# Side-chain replacements in a minibinder against CsgB

The target is the curlin subunit CsgB from Gammaproteobacteria.

Target sequence: MNTNSDRKTSLLKALNKVFSLLLVTLLFGFYTQSSVAYDLDPSDELSIHTPELDSNSQYANVYQRGDYNNVAITQSGANQLTVRQLGEKNATRITQSGRFNQLAATQQGFENTLLVQQKGLRNSISSKQSGYNNAINLKQHGSHNQIDVNQYGNLNNVQISQNGYGLKASITQHGNNQKATIHQGY

Starting minibinder: MRRYAISYNMTEDAEVKAKANGEPVEAERKDGVIIIDVPLRDGENRVDVVIKDGDDEAPIILVQLA

In silico complex, binder last:
Amino acid sequence: MNTNSDRKTSLLKALNKVFSLLLVTLLFGFYTQSSVAYDLDPSDELSIHTPELDSNSQYANVYQRGDYNNVAITQSGANQLTVRQLGEKNATRITQSGRFNQLAATQQGFENTLLVQQKGLRNSISSKQSGYNNAINLKQHGSHNQIDVNQYGNLNNVQISQNGYGLKASITQHGNNQKATIHQGY
Amino acid sequence: MRRYAISYNMTEDAEVKAKANGEPVEAERKDGVIIIDVPLRDGENRVDVVIKDGDDEAPIILVQLA
């Protein structure tokens, strides 16, 4: 595996040479900040390349580019999480618990806010914010539930809550100052 | 019958189109809430909603197993 390459040198090369993908699995902030919950044993640092997650594996990958981006993550159980923040003053707060839950989030732009509570079994969340001062607040409880949210523009707001089994909610907002609230389940 | 409700800030001129399991259905609008009543079928039930309000657009998909 490539973990024995100098992680610092590898990260610097990826940042400078990969133009179409600004995907760096580890930032310098991970090594100097203790505020991010990152529960991996040494063998699980390779889980990005593993075809299937083990039932006892936790995985969190945070990529930040730009200034004053903030991430606060609390994970328990065996779950997968990826967060990318590109720009300035983007904020993410995530609580993820249970097993086999997946969360992928991208914030691109300025002052975008993401709040997520994900709990249960085999739930999935994907979110993307592109623009200025967009907000997403998600609460997903249960099993086999899916949320997809995309915001393109400014000052858009989405609140989604799911509580149940086999629920899906998807919304894409194109424009500005759009506010949506969706509740599914019991 | 299953009632779906979506709260959305939209103008009175907004266009709302809905489908239930692929078939067009009427979407009632009441004070910023879109209401769609769907006869449930066994298995997967899908509601698609598209809101267009001037230059703003929001496609929405809701799925529920019955």

All structures here are computed models, and every binding outcome is a prediction drawn from them rather than a measurement.

## Step 1: D56→N

With D56→N in the binder's sixth strand, the modelled interaction gets stronger. Aspartate and asparagine both hydrogen-bond to the backbone of target N176 and rest against target Q178. Since the contacts match, the gain may come from placing a neutral amide, rather than a charge, against this uncharged patch. This design becomes the template, the best design so far, on which the next replacement is made.

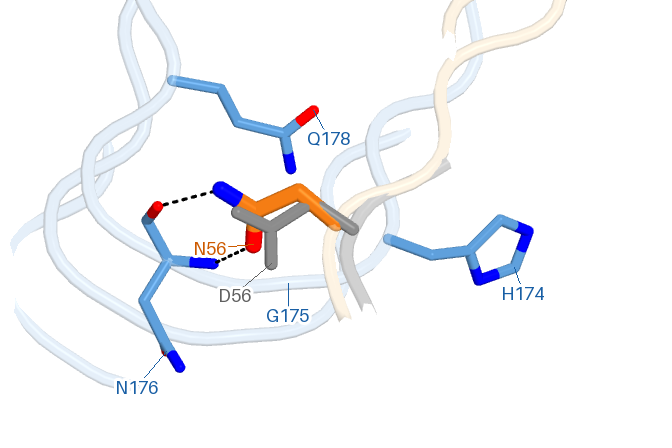
D56→N beside target H174, G175, N176 and Q178, with the old side chain in gray, the new one in orange and target residues in blue. The close-ups each come from a single predicted structure, whose polar contacts are dashed; the text goes by what most predictions agree on, which may be fewer bonds.

## Step 2: D48→E and L65→P

The pair D48→E and L65→P scores above the template. Binder position 48, in the fifth strand, has no lasting contact with CsgB in either form. At the end of the sixth strand, proline lies against target G166 just as leucine does. These contacts neither explain the gain nor show which replacement supplies it. Both are carried forward.

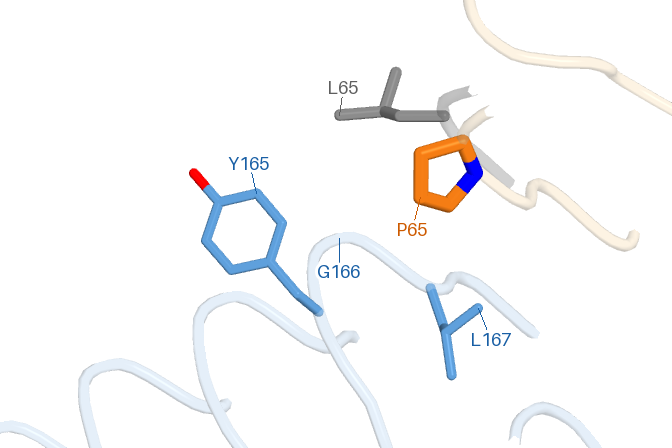
L65→P with target Y165, G166 and L167.

## Step 3: E57→D and L62→F

Combining E57→D with L62→F is predicted to bind far more weakly. In the template, binder E57 pairs backbone to backbone with target H174, and binder L62 nestles against target A169 and I182. The variant settles elsewhere on CsgB, with D57 hydrogen-bonding to target Q64, N69 and V71, and F62 leaning on target Q58 and Q75.

Phenylalanine may be too bulky for leucine's hydrophobic spot, or aspartate, which favors strands less than glutamate, may disturb the pairing. The step cannot separate the two, and neither is kept.

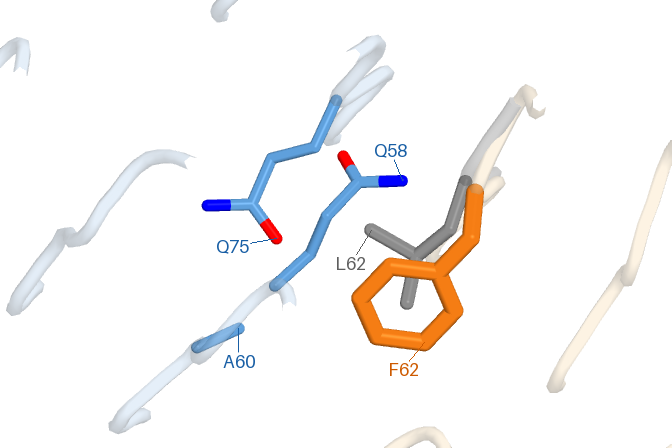
L62→F with target Q58, A60 and Q75, the old binder overlaid on the new pose.

## Step 4: Y8→F

Y8→F ranks far worse, and the binder can no longer be placed reliably on the target. Y8, in the loop after the binder's first strand, lies against target Q178 and A180 and hydrogen-bonds to Q178. Phenylalanine keeps the ring and lacks only the hydroxyl, which suggests that this polar tip helps anchor the binder. Tyrosine stays.

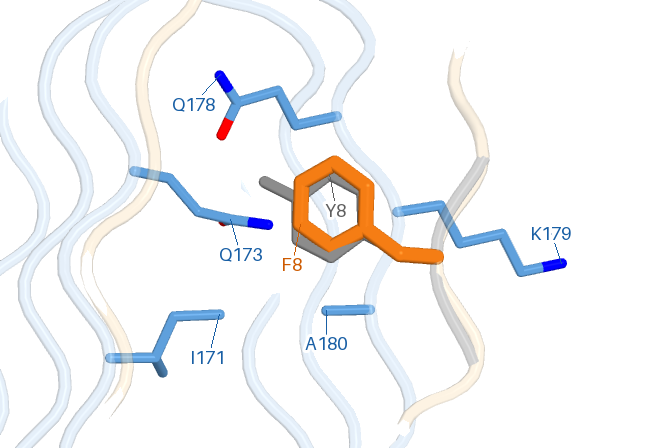
Y8→F with target I171, Q173, Q178, K179 and A180.

## Step 5: P59→K

The modelled interface improves with P59→K, in the binder's sixth strand. The backbone hydrogen bonding to target T172 persists, while proline's side-chain contact with T172 disappears. Lysine gains no partner, so the benefit may lie in the main chain: proline lacks an amide hydrogen and fits poorly in the middle of a paired strand. K59 joins the template.

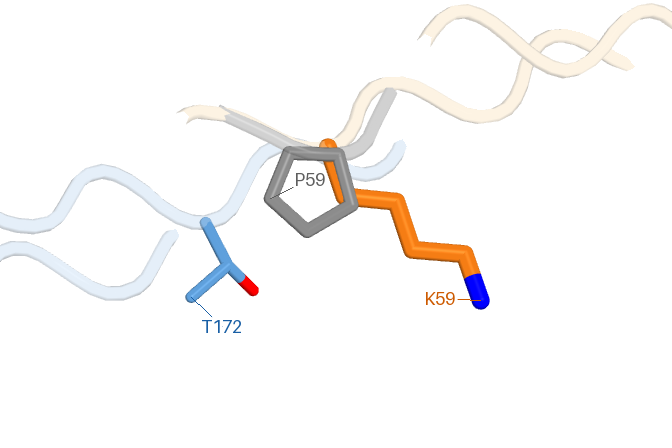
P59→K with target T172.

## Step 6: I60→N

After I60→N the design scores far below the template, and the model finds no dependable placement for it. Binder I60, in the sixth strand, sits against target I171, a match between two hydrophobic, strand-favoring residues. Asparagine is polar and less suited to strands, so it probably undermines both the packing and the local shape. I60 is retained.

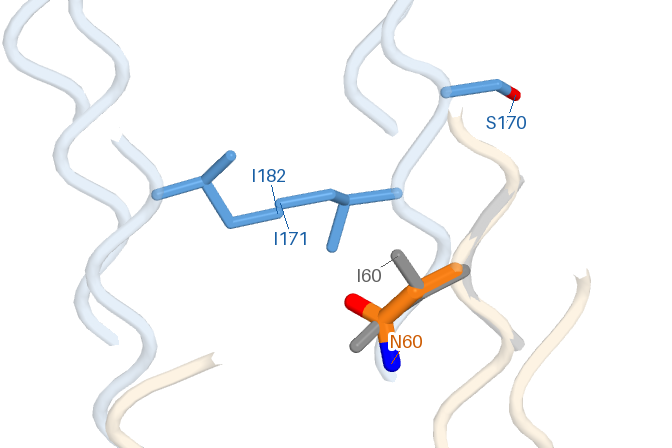
I60→N with target S170, I171 and I182.

## Step 7: I61→T

One position along, I61→T leaves the ranking about the same. Both residues bond to target S170 through the backbone, and both are β-branched, which may be why threonine can stand in. Elsewhere, binder R46 comes near the similarly charged target K168, and binder A58 loses touch with target Q173, with no clear net cost. The template keeps I61.

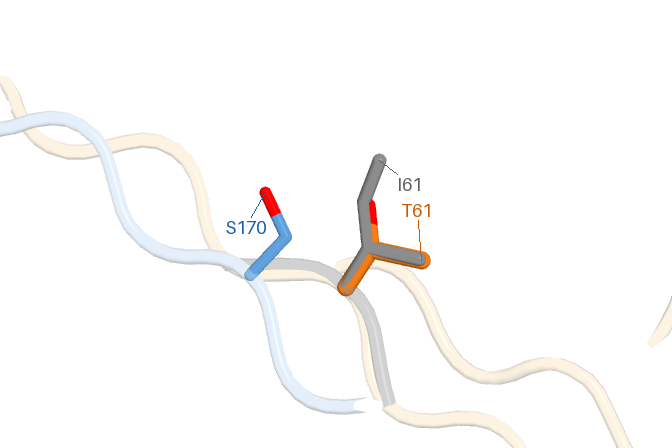
I61→T with target S170.

## Step 8: V63→K and Q64→H

Together, V63→K and Q64→H score level with the template. In the binder's sixth strand, K63 preserves valine's backbone bonds to target K168 and Q184 and its packing against K168, but brings positive charges close together. H64 keeps glutamine's contact with target L167 and also reaches Q184. The effects could each be small or could cancel, and neither replacement is adopted.

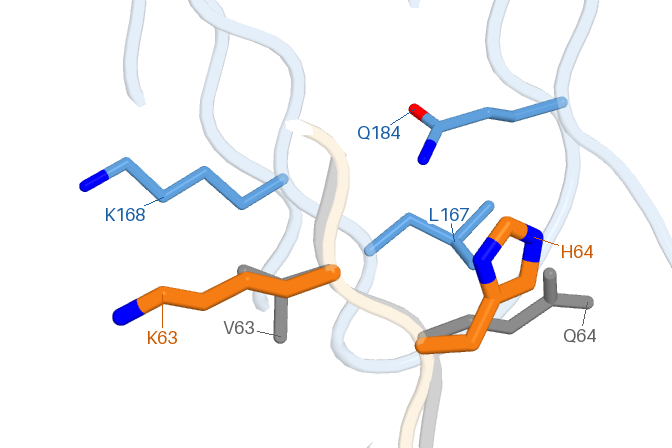
V63→K and Q64→H with target L167, K168 and Q184.

## Step 9: S7→T

Predicted binding is essentially unchanged by S7→T, in the binder's first strand. In the current template, serine both pairs with the backbone of target T181 and rests against that residue. Threonine does the same, so its extra methyl group appears to add little. S7 remains for the next step.

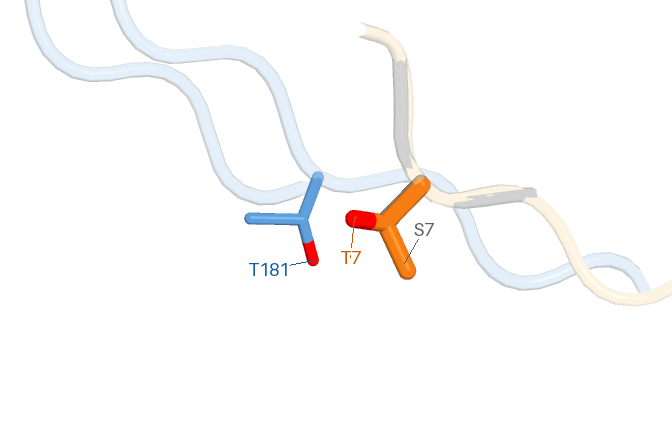
S7→T with target T181.

## Step 10: Y8→N and N9→S

The modelled interface deteriorates sharply with Y8→N and N9→S. In this template, binder Y8 hydrogen-bonds to target Q173 as well as Q178, whereas the short N8 only grazes target K179 and A180. Binder S9 retains the bonds to the K179 backbone, but gives up asparagine's bond to the backbone of target N177 and its packing against Q178 and K179. Binder A58 also parts from Q173.

The smaller side chains seem unable to span this polar surface, although their shares of the loss are unknown. Both are discarded.

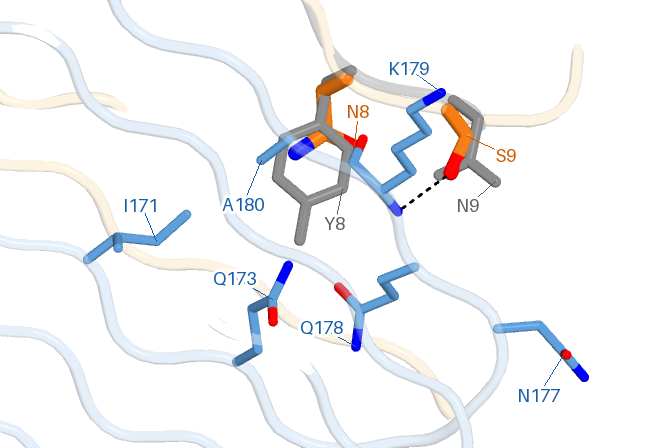
Y8→N and N9→S with target I171, Q173, N177, Q178, K179 and A180.

## Step 11: N56→H

N56→H makes the modelled interaction much weaker. Histidine keeps the hydrogen bond to the backbone of target N176 and the contact with Q178, and it adds packing against target G175 and N176. The contacts alone therefore do not explain the drop. One possibility is that a ring crowds this target loop where a compact amide fits comfortably. The template holds on to N56.

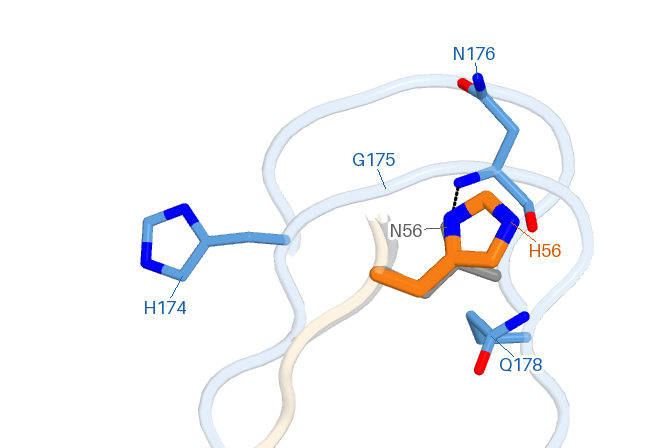
N56→H with target H174, G175, N176 and Q178.

## Step 12: S7→L and Y8→H

A design carrying S7→L and Y8→H ranks worse. Binder L7 reproduces serine's contacts with target T181. Binder H8 still covers target Q178 and A180, but tyrosine's hydrogen bonds to Q173 and Q178 are gone, as is the contact between binder A58 and Q173. Histidine's shorter reach is a plausible cause, consistent with step 4, though leucine may contribute. Neither is carried forward.

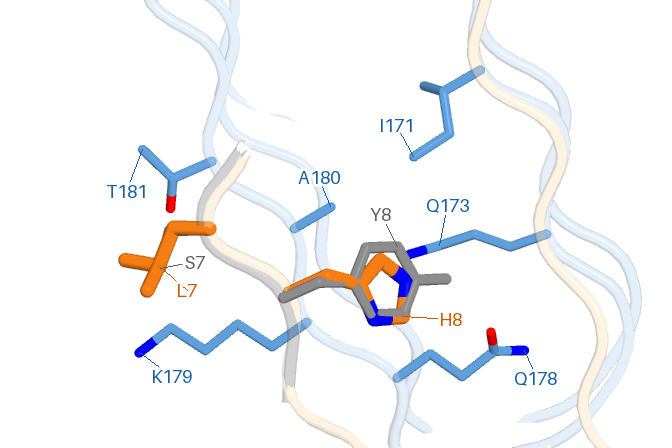
S7→L and Y8→H with target I171, Q173, Q178, K179, A180 and T181.

## Step 13: S7→P and D42→P

With S7→P and D42→P, the binder is predicted to bind more tightly. Binder P7 keeps the packing and backbone bond with target T181, presumably bonding through its carbonyl since it has no amide hydrogen. Position 42, in a binder loop, stays clear of the target before and after. Proline may stiffen either site in a useful shape, but the contacts cannot confirm this or credit one replacement. Both enter the template.

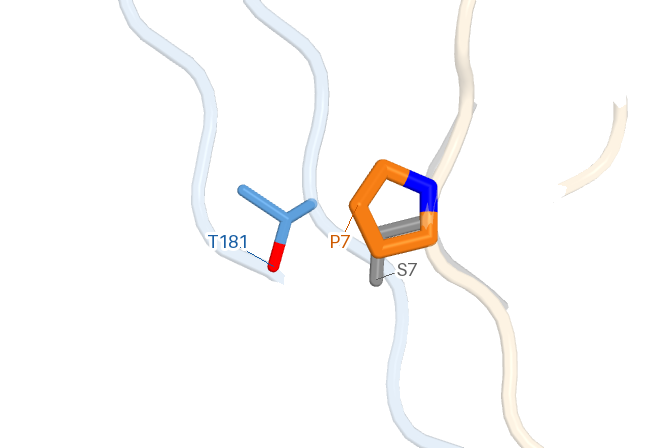
S7→P with target T181.

## Step 14: V63→I

V63→I ranks about even with the template. Isoleucine repeats valine's backbone bonds to target K168 and Q184 and lies against K168 in the same way. As in step 8, this binder position seems to work mainly through its main chain. V63 stays.

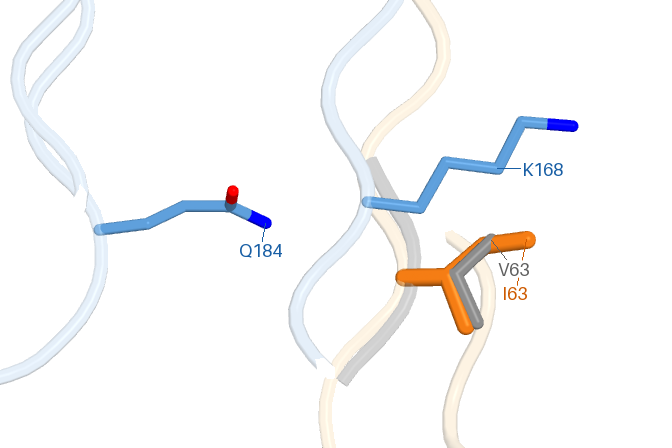
V63→I with target K168 and Q184.

## Step 15: I6→R

The design scores far below the template after I6→R. Isoleucine, in the binder's first strand, only brushes target T181 and I182, while arginine makes no lasting target contact. Yet the binder moves: its Y8 loses the hydrogen bond to target Q173, and its N9 loses both the packing against Q178 and a bond to the K179 backbone. A long, charged side chain may disrupt hydrophobic packing that positions this loop. I6 is kept.

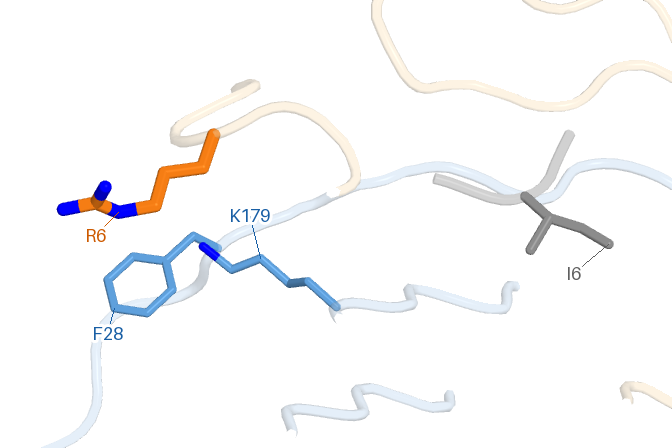
I6→R with target F28 and K179, the old binder superimposed on the new pose.

## Step 16: P65→I

P65→I weakens the modelled interaction. Binder P65 makes only glancing contact with target Y165, G166 and L167. Isoleucine skims Y165 and G166 alone, and neighboring binder Q64 loses its packing against L167. Proline may hold the end of the strand in a favorable shape, which would also fit step 2. It remains in the template.

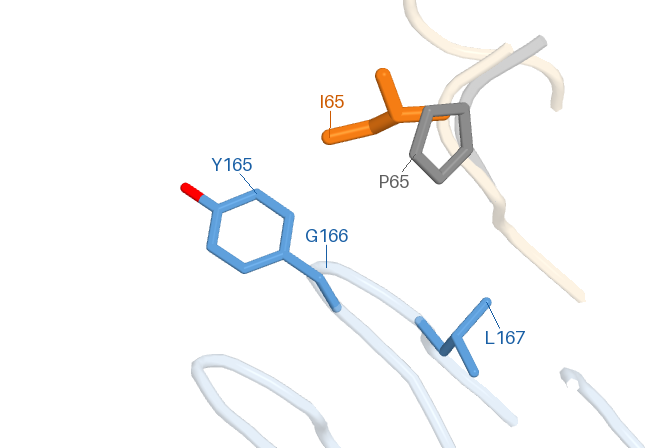
P65→I with target Y165, G166 and L167.

## Step 17: N56→Y and K59→Q

Far weaker binding is predicted for N56→Y with K59→Q. Binder Y56 lies against target G175 and N176 and hydrogen-bonds to N176, but loses asparagine's bond to the N176 backbone and its contact with Q178. Binder Q59 maintains the pairing with target T172. Given step 11, the ring at position 56 is the likelier culprit, although it is not tested alone. The template is unchanged.

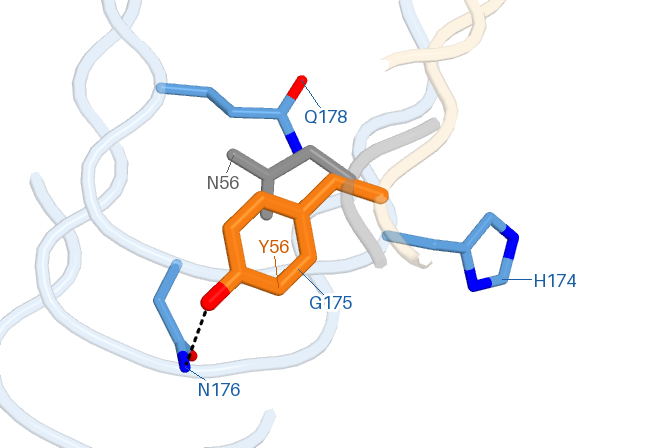
N56→Y with target H174, G175, N176 and Q178.

## Step 18: N56→Y and V63→Q

Pairing N56→Y with V63→Q also ranks far worse. Binder Y56 makes the same exchange of contacts as in step 17. Binder Q63 keeps the pairing and packing with target K168 but drops the backbone bond to Q184. That loss may matter, but the tyrosine shared by both steps again suggests that position 56 tolerates bulk poorly. Neither replacement is kept.

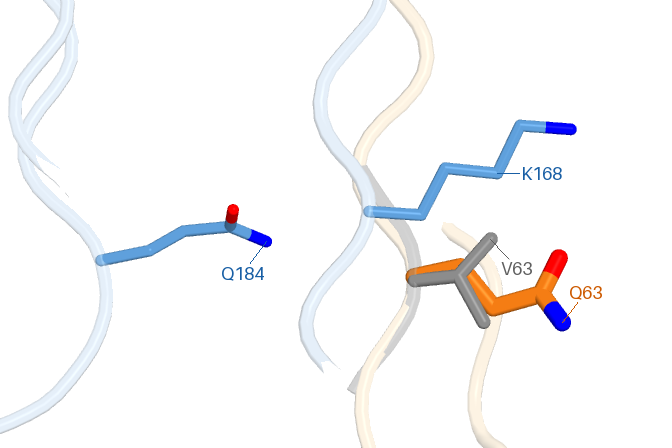
V63→Q with target K168 and Q184.

## The resulting design

The best design is the template from step 13, carrying S7→P, D42→P, D48→E, D56→N, P59→K and L65→P. It ranks far better than the starting binder, and its interface is predicted with confidence.

Final sequence: MRRYAIPYNMTEDAEVKAKANGEPVEAERKDGVIIIDVPLRPGENRVEVVIKDGDNEAKIILVQPA

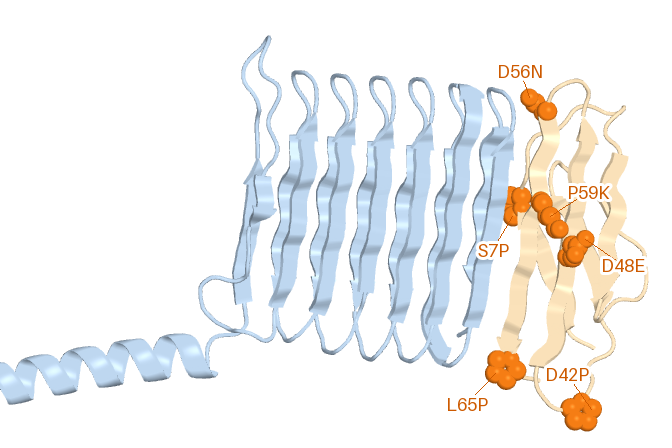
The whole final complex, with the target in pale blue, the binder in pale orange and side chains that differ from the start as orange spheres.

## What CsgB wants from a binder

The predictions favor a binder that pairs with the C-terminal strands of CsgB. Binder positions 57, 59, 61 and 63 form backbone bonds to target H174, T172, S170 and K168, while positions 7 and 9 pair with T181 and K179. Side chains have some latitude at 7, 61 and 63, and lysine is preferred over proline at 59.

Between the pairing residues, the models favor aliphatic packing, with binder I60 against target I171 and binder L62 against A169 and I182. The polar patch formed by target Q173 and N176 to K179 suits binder Y8 with its hydroxyl, N9 with its amide, and a compact, neutral N56. Proline is favored over isoleucine at binder position 65, while the prolines at 7 and 42 are supported only as a pair.

The replacements to avoid, according to these predictions, are a ring at binder position 56, loss of the tyrosine at 8, asparagine at 60, arginine at 6, and the combination of D57 with F62. Added contacts do not guarantee a better ranking, and the favored replacements largely preserve the existing ones.